Recognition of a KfrA DNA-binding domain by a nanobody

A helical surface that mixes nonpolar and charged side chains poses two problems at once. A binder must fit the nonpolar groups closely enough to exclude water, yet compensate the charges nearby for any water they lose. The site considered here, on a KfrA N-terminal DNA-binding domain-containing protein from Alphaproteobacteria, presents leucine, cysteine, arginine, histidine and lysine within a few helical turns.

The target sequence is: MERSLLQRIEVFLKESSMPPSVFGRAAVHDPRLVSDLRSGREPGLGVTCRTEHFMNKWRADHHAGRVVPQGDRRSRAFRRTGKDARA

The starting nanobody (VHH) sequence is: EVQLVESGGGVVQPGRSLRLSCAASGFTYEDSVEHWVRQAPGKGLEWIGNIDEDGETYYNPSLKSLVTISRDDSTNTLYLQMNSLRAEDTAIYYCARFDDDEDGDHPDDTVYWGKGTLVTVSS

Structure prediction before any mutation:
């Protein structure tokens, strides 16, 4: 039984307790992503790949004990904007 | 010039296995995330899985038992191993390279993909 990208994102949002706008901003720099998908917009290749990658990395970090603060404003990412890419 | 070329597709019988290749030229896989995605006739894109810059693989849960992704850095080649193929696995299979650098402001900025390779599973 296959799940759509939106269904996988909905499961992730419940699992992570991440607000939809925080997810969209963090994964694809678009806080409206989740609402757009809920409205029936089809995700393209970039959105599909970036959101799947974001969810996978979040889960990997969470299971390894590297918990990313949830519901946090993106102040950490924002403060690093002018500098280095962290792997 | 950057190019991704998928190969290895064809007609296969149900229950068989098939390995797809994705050859890259013009750059290396070292610092990129590579994805396999497929599109069945008349359907939308279905994400299969990826291999990240650290070599960790992640899979669509509904396909996890059927697929394995690997990468050979010496030949710049990405692989998708598919097992126990069924008719619903008939699709065009694409590889995509995605730069996840610090300036990725839009989902489509640094996405490269090939023309795809057709896999037809038919008895």

Numbering runs sequentially along each chain and follows no antibody scheme. All structures are computed, and the effect of each substitution is inferred from the predicted interface rather than measured.

In the starting model, the binder's Val37, Leu45, Ala96, Val111 and Trp113 gather around the target's own Leu45. Phe98, in the binder's third complementarity-determining loop (CDR3), lies against target Gly46, Cys49 and Arg50. In CDR1, Val33 meets target His53 and His35 meets target Cys49, while Asp52 in CDR2 forms a salt bridge with target Lys57.

Compared with the starting design, the His106→Ser variant ranks about equally for predicted binding. The CDR3 histidine has no persistent partner, and serine only grazes target His29. Little is lost or gained, and the substitution is not kept.

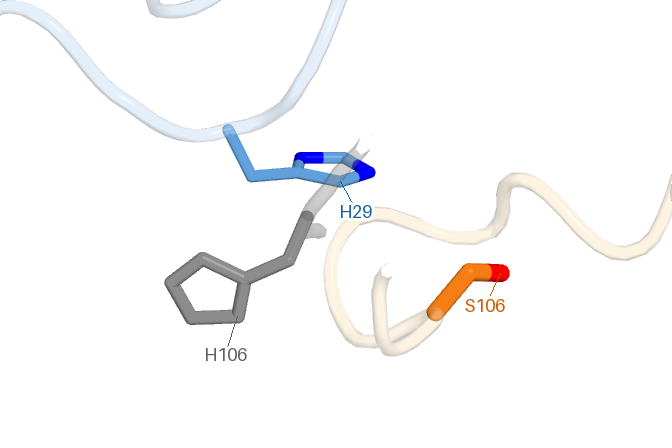
His106→Ser near target His29, with the old binder laid onto the new pose, the old side chain in gray, the new one in orange and the target in blue. Only one of the repeated predictions is pictured each time, with dashes for its possible hydrogen bonds; the text follows the consensus of the predictions, so the two can differ.

Phe98→Arg is predicted to be unfavorable. Of the ring's target partners, Gly46, Cys49 and Arg50, arginine retains only Arg50, and the pose shifts. Two positive charges now lie close together, so repulsion probably adds to the cost of the lost packing. Phe98 stays.

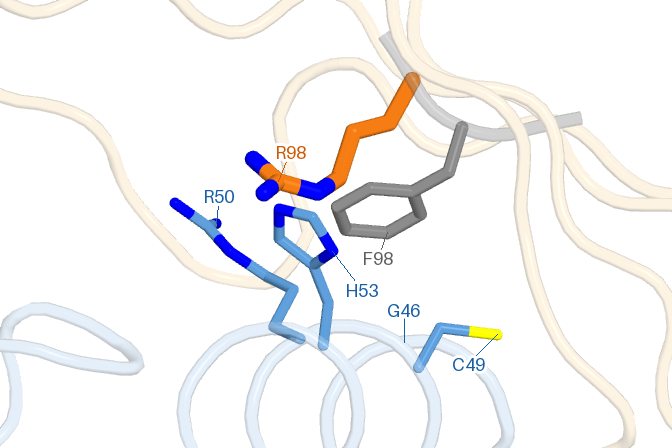
Phe98→Arg with target Gly46, Cys49, Arg50 and His53.

The model indicates that Ala96→Phe weakens the interface. Alanine, at the base of CDR3, rests against target Leu45, whereas the variant cannot be placed on the target with confidence. A phenyl ring may simply be too large for a space shared with several other side chains, and alanine is retained.

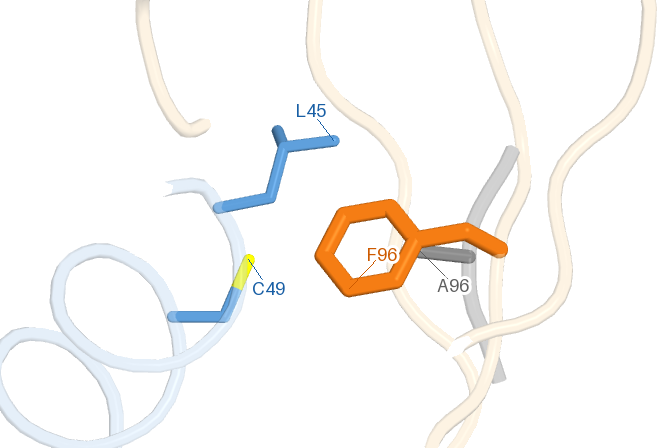
Ala96→Phe with target Leu45 and Cys49.

Set against the starting design, Gly104→Gln ranks about the same for predicted binding. Where the CDR3 glycine only brushes target His29, glutamine lies against it and hydrogen-bonds to target Arg50. Binder Ala96, however, loses contact with target Leu45. The changes may offset each other, and the variant is set aside.

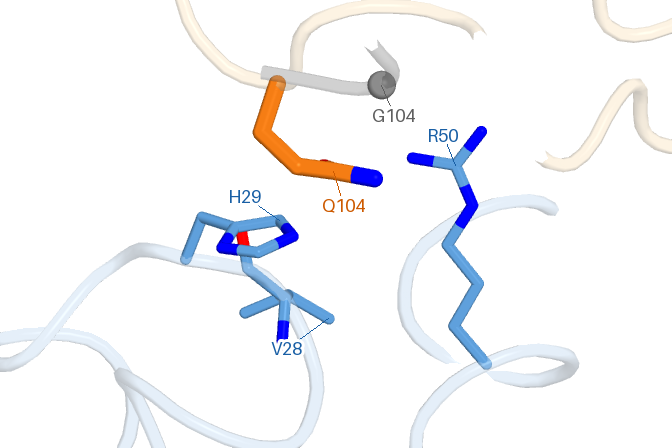
Gly104→Gln with target Val28, His29 and Arg50, the old binder superimposed on the new pose.

For His35→Met + Asp105→His, the computed effect is unfavorable. Beforehand, binder His35 sits against target Cys49 and Asp105 in CDR3 lightly touches target His29. Afterward there is no reliable pose to inspect. Flexible methionine may be a poor substitute for a flat, polar ring, but the two substitutions cannot be judged separately, and neither is kept.

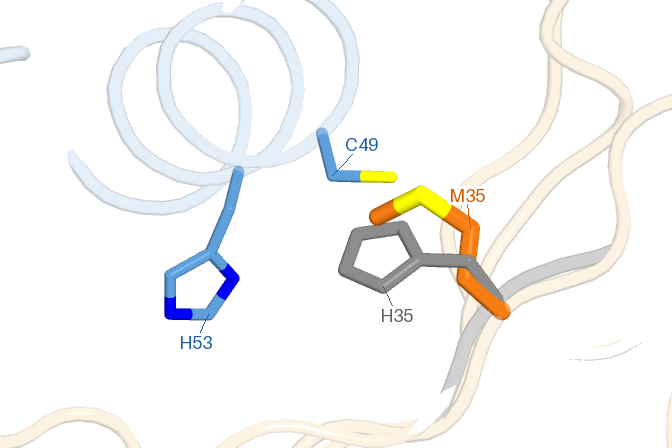
His35→Met with target Cys49 and His53, the variant laid onto the earlier design's pose.

In the model, Asp54→Phe leaves the interface about as strong as before. The pose shifts, but neither residue at this CDR2 position holds a steady contact with the target. The added ring apparently finds nothing to cover, so aspartate remains.

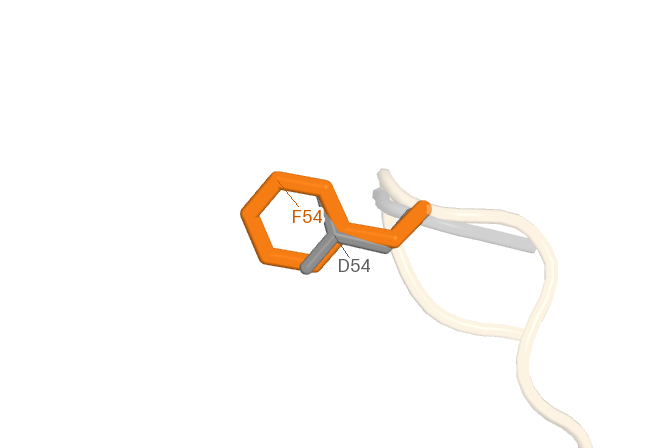
Asp54→Phe, with the old binder laid onto the new pose and no target residue near enough to draw.

The His35→Gln + Asp105→Asn variant ranks below the starting design for predicted binding and is dropped. No dependable pose emerges to show what becomes of the contacts with target Cys49 and His29. Both replacements are polar, so polarity alone seems insufficient. The histidine ring, the aspartate charge or both may matter.

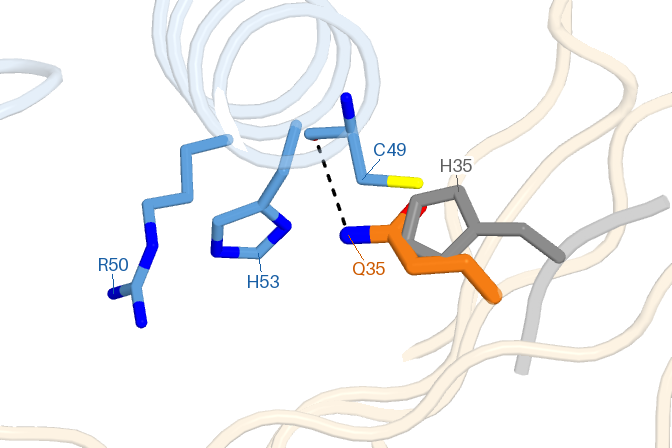
His35→Gln with target Cys49, Arg50 and His53.

Asn50→Ser + Val111→Leu is predicted to be favorable. In CDR2, serine forms a hydrogen bond to target His53, which asparagine scarcely reaches. In CDR3, the longer leucine keeps valine's contact with target Leu45 and extends to Gly46. As the pose shifts, binder His35 and Trp47 settle against target His53, while Ala96 leaves target Leu45. Either substitution could supply the gain, and the pair is carried forward in the best design so far.

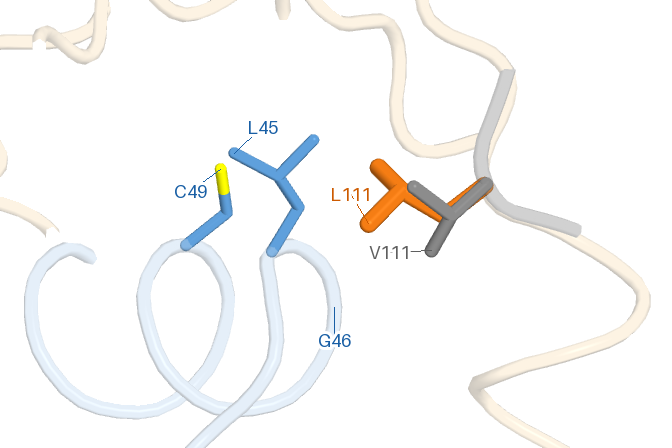
Val111→Leu with target Leu45, Gly46 and Cys49, the old binder superimposed on the new pose.

The model suggests that Tyr29→Ser + Asp100→Ile leaves interface strength essentially intact. Position 29 in CDR1 has no stable target contact with either side chain. In CDR3, isoleucine gives up only aspartate's glancing contact with target Arg79. Both positions appear peripheral here, despite a shift in pose, and the pair is not adopted.

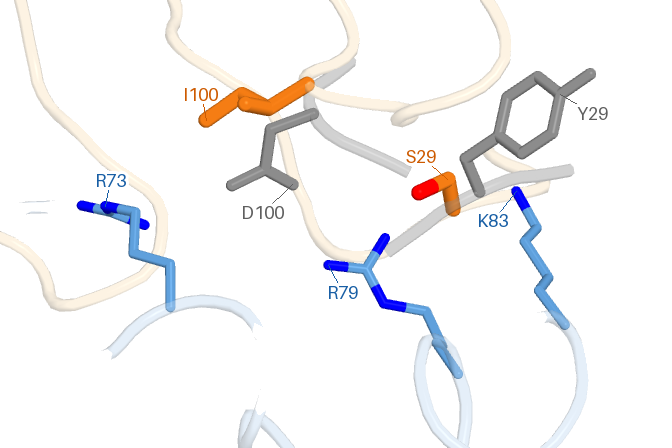
Tyr29→Ser + Asp100→Ile with target Arg73, Arg79 and Lys83.

Benchmarked against the best design so far, Tyr58→Phe + Glu102→Asp ranks about equally for predicted binding. In CDR2, phenylalanine covers the same target residues as tyrosine, namely His53, Asn56, Lys57 and Ala60, suggesting that the ring matters more than its hydroxyl. The shorter acid in CDR3 loses a marginal contact with target Lys83, and the altered pose brings binder Glu56 near the like charge of target Asp61. Neither substitution is retained.

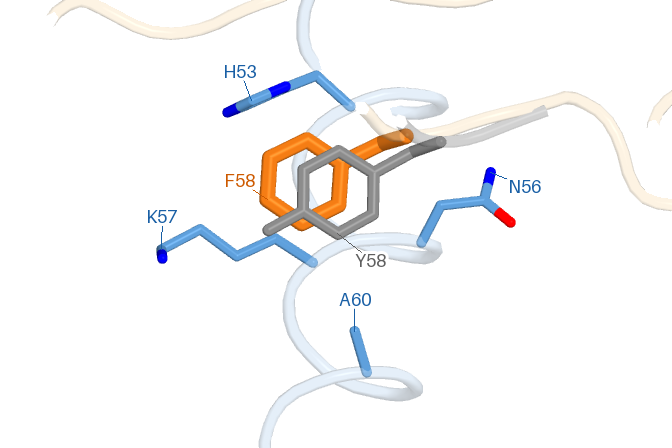
Tyr58→Phe with target His53, Asn56, Lys57 and Ala60.

Asp103→Gln has no appreciable predicted effect and is left behind. The CDR3 aspartate only skims target Arg80 and Lys83, and glutamine finds no lasting partner. The pose moves and binder Phe98 loses its packing against target Arg50. Opposite charges that meet so loosely seem to contribute little.

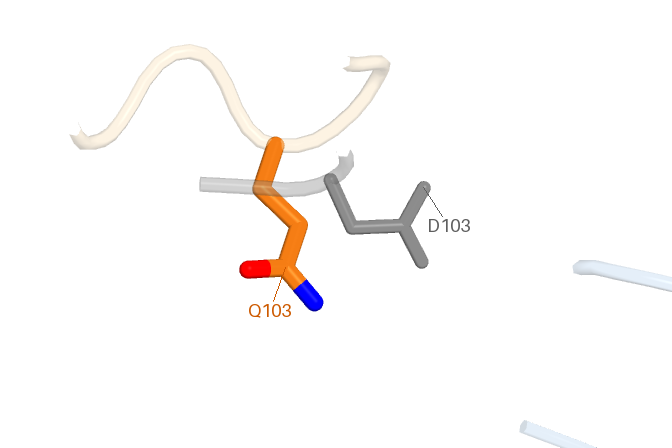
Asp103→Gln, with the old binder laid onto the new pose and no target residue within drawing range.

According to the model, Phe98→His + Thr110→Pro strengthens the interface. The direct contacts do not explain why: histidine lies against target Arg50 as phenylalanine does, and proline, like threonine, hardly reaches it. In the shifted pose, however, binder Asp109 gains a backbone hydrogen bond to that arginine. Proline may restrain CDR3 in a suitable shape, or histidine may better suit the polar surroundings. Both are carried forward.

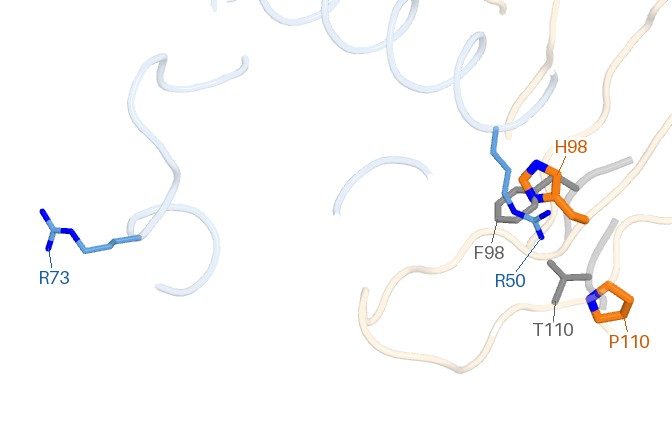
Phe98→His + Thr110→Pro with target Arg50 and Arg73.

Relative to this new design, Ser50→Asn ranks higher for predicted binding and is adopted. The restored asparagine gives up serine's hydrogen bond and packing with target His53, making only faint contact with it and with Asn56. The binder also repositions. Its His35 and Trp47 leave target His53, and Trp47 leaves Cys49 as well, while binder His98 and Asp100 take up His53 through packing and a hydrogen bond, respectively. Binder Leu45 now reaches target Gly44. The value of position 50 thus appears to depend on its surroundings, and the earlier paired gain may owe more to Leu111, although that substitution is never made alone.

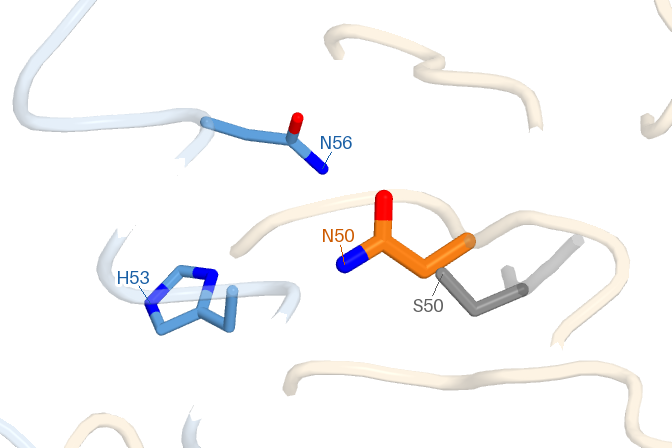
Ser50→Asn with target His53 and Asn56.

The computed effect of Asp31→Trp + Asp100→Ile is favorable. Tryptophan in CDR1 lies against target Lys83, where aspartate has no regular contact, and a broad indole ring suits lysine's long side chain. Isoleucine forfeits the hydrogen bond to target His53 and retains only a slight touch. With the change in pose, target Arg50 gains packing and a salt bridge from binder Asp105, plus a backbone hydrogen bond from His106. Since Asp100→Ile brings no gain in its earlier pairing, tryptophan is a plausible contributor, but the backgrounds differ. Both substitutions join the best design so far.

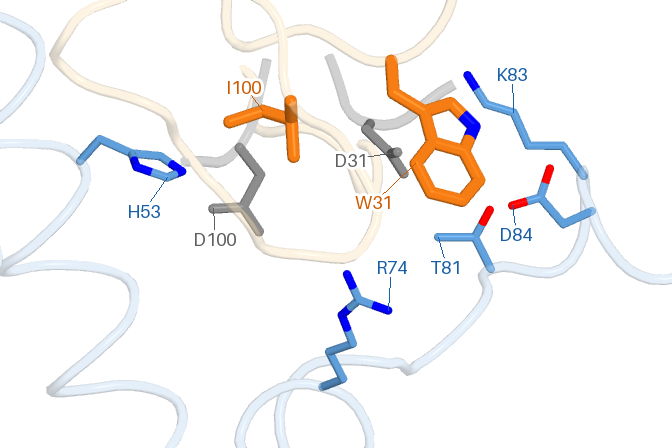
Asp31→Trp + Asp100→Ile with target His53, Arg74, Thr81, Lys83 and Asp84.

The model finds that Glu53→Asn leaves interface strength about unchanged. The CDR2 glutamate's salt bridge to target Lys57 disappears, as does that of binder Asp54. In the adjusted pose, binder Asp105 meets target His53 and Pro107 meets target Ala27. These contacts may compensate, or the lysine may not need so many acidic partners. Glu53 stays.

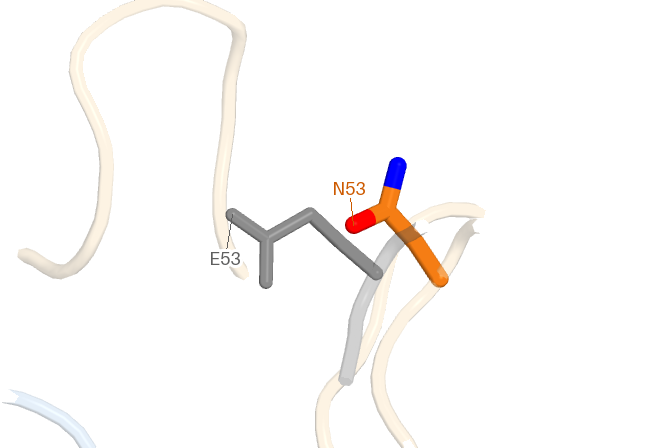
Glu53→Asn, with the old binder superimposed on the new pose and no target residue close enough to show.

Against the best design so far, His35→Val + Glu53→Ser ranks far lower for predicted binding and is discarded. It replaces residues that contact target Cys49 and Lys57, respectively, and yields no trustworthy pose. Because asparagine is tolerated at position 53, suspicion falls mainly on the short, branched valine at position 35, though serine is not tested alone.

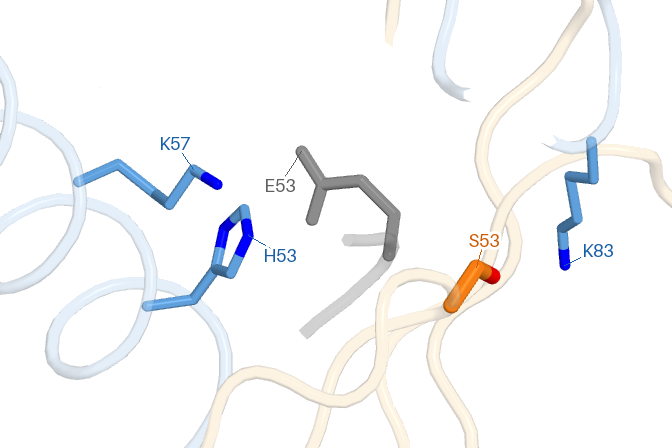
Glu53→Ser with target His53, Lys57 and Lys83, the variant laid onto the earlier design's pose.

Val33→Ile + His98→Phe is predicted to be strongly unfavorable. Isoleucine keeps valine's contact with target His53, while phenylalanine stays on target Arg50 but trades His53 for Cys49. The pose changes: binder Trp47 exchanges target Thr48 for Asn56, Asn50 hydrogen-bonds to target His53, Tyr58 meets target Lys57, and Glu46 parts from the like-charged target Glu2. These exchanges do not account for so large a decline. Crowding by two larger side chains near target His53 is one possibility, and neither is kept.

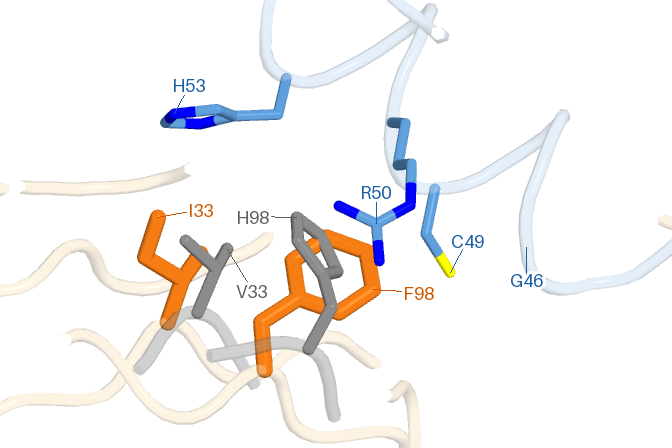
Val33→Ile + His98→Phe with target Gly46, Cys49, Arg50 and His53.

The best design overall carries Asp31→Trp + Phe98→His + Asp100→Ile + Thr110→Pro + Val111→Leu. It ranks far above the start for predicted binding, and its interface is modelled with confidence.

Its sequence is: EVQLVESGGGVVQPGRSLRLSCAASGFTYEWSVEHWVRQAPGKGLEWIGNIDEDGETYYNPSLKSLVTISRDDSTNTLYLQMNSLRAEDTAIYYCARHDIDEDGDHPDDPLYWGKGTLVTVSS

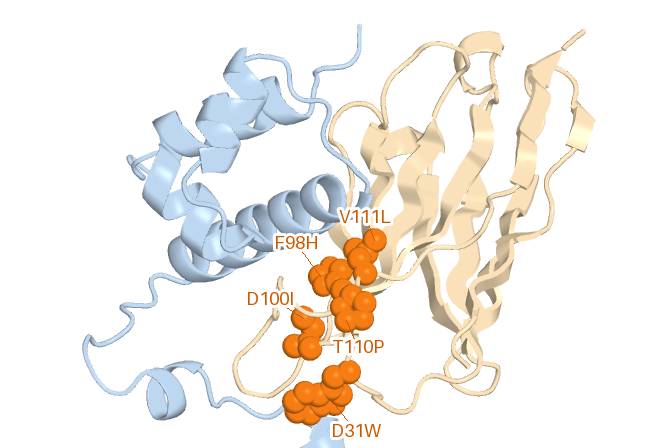
The whole final complex, with the target in pale blue, the binder in pale orange and side chains that differ from the start as orange spheres.

The predictions favor a binder that encloses target Leu45 in closely fitted nonpolar side chains, here Val37, Leu45, Leu111 and Trp113, with a small residue at position 96. Along the helix, they favor binder His35 against target Cys49, Val33 against target His53, and His98, accompanied by Pro110, spanning target Arg50 and His53. Target Arg50 is best served by the acidic Asp105 and by backbone hydrogen bonds from CDR3. Acidic CDR2 residues meet target Lys57, although Glu53 appears dispensable, and aromatic rings at binder positions 58 and 31 cover target Asn56 and Lys83.

The same predictions argue against bulk at binder position 96, arginine at position 98, and the combination of Ile33 with Phe98. They also counsel keeping His35, since every variant that replaces it ranks lower, albeit always alongside a second substitution.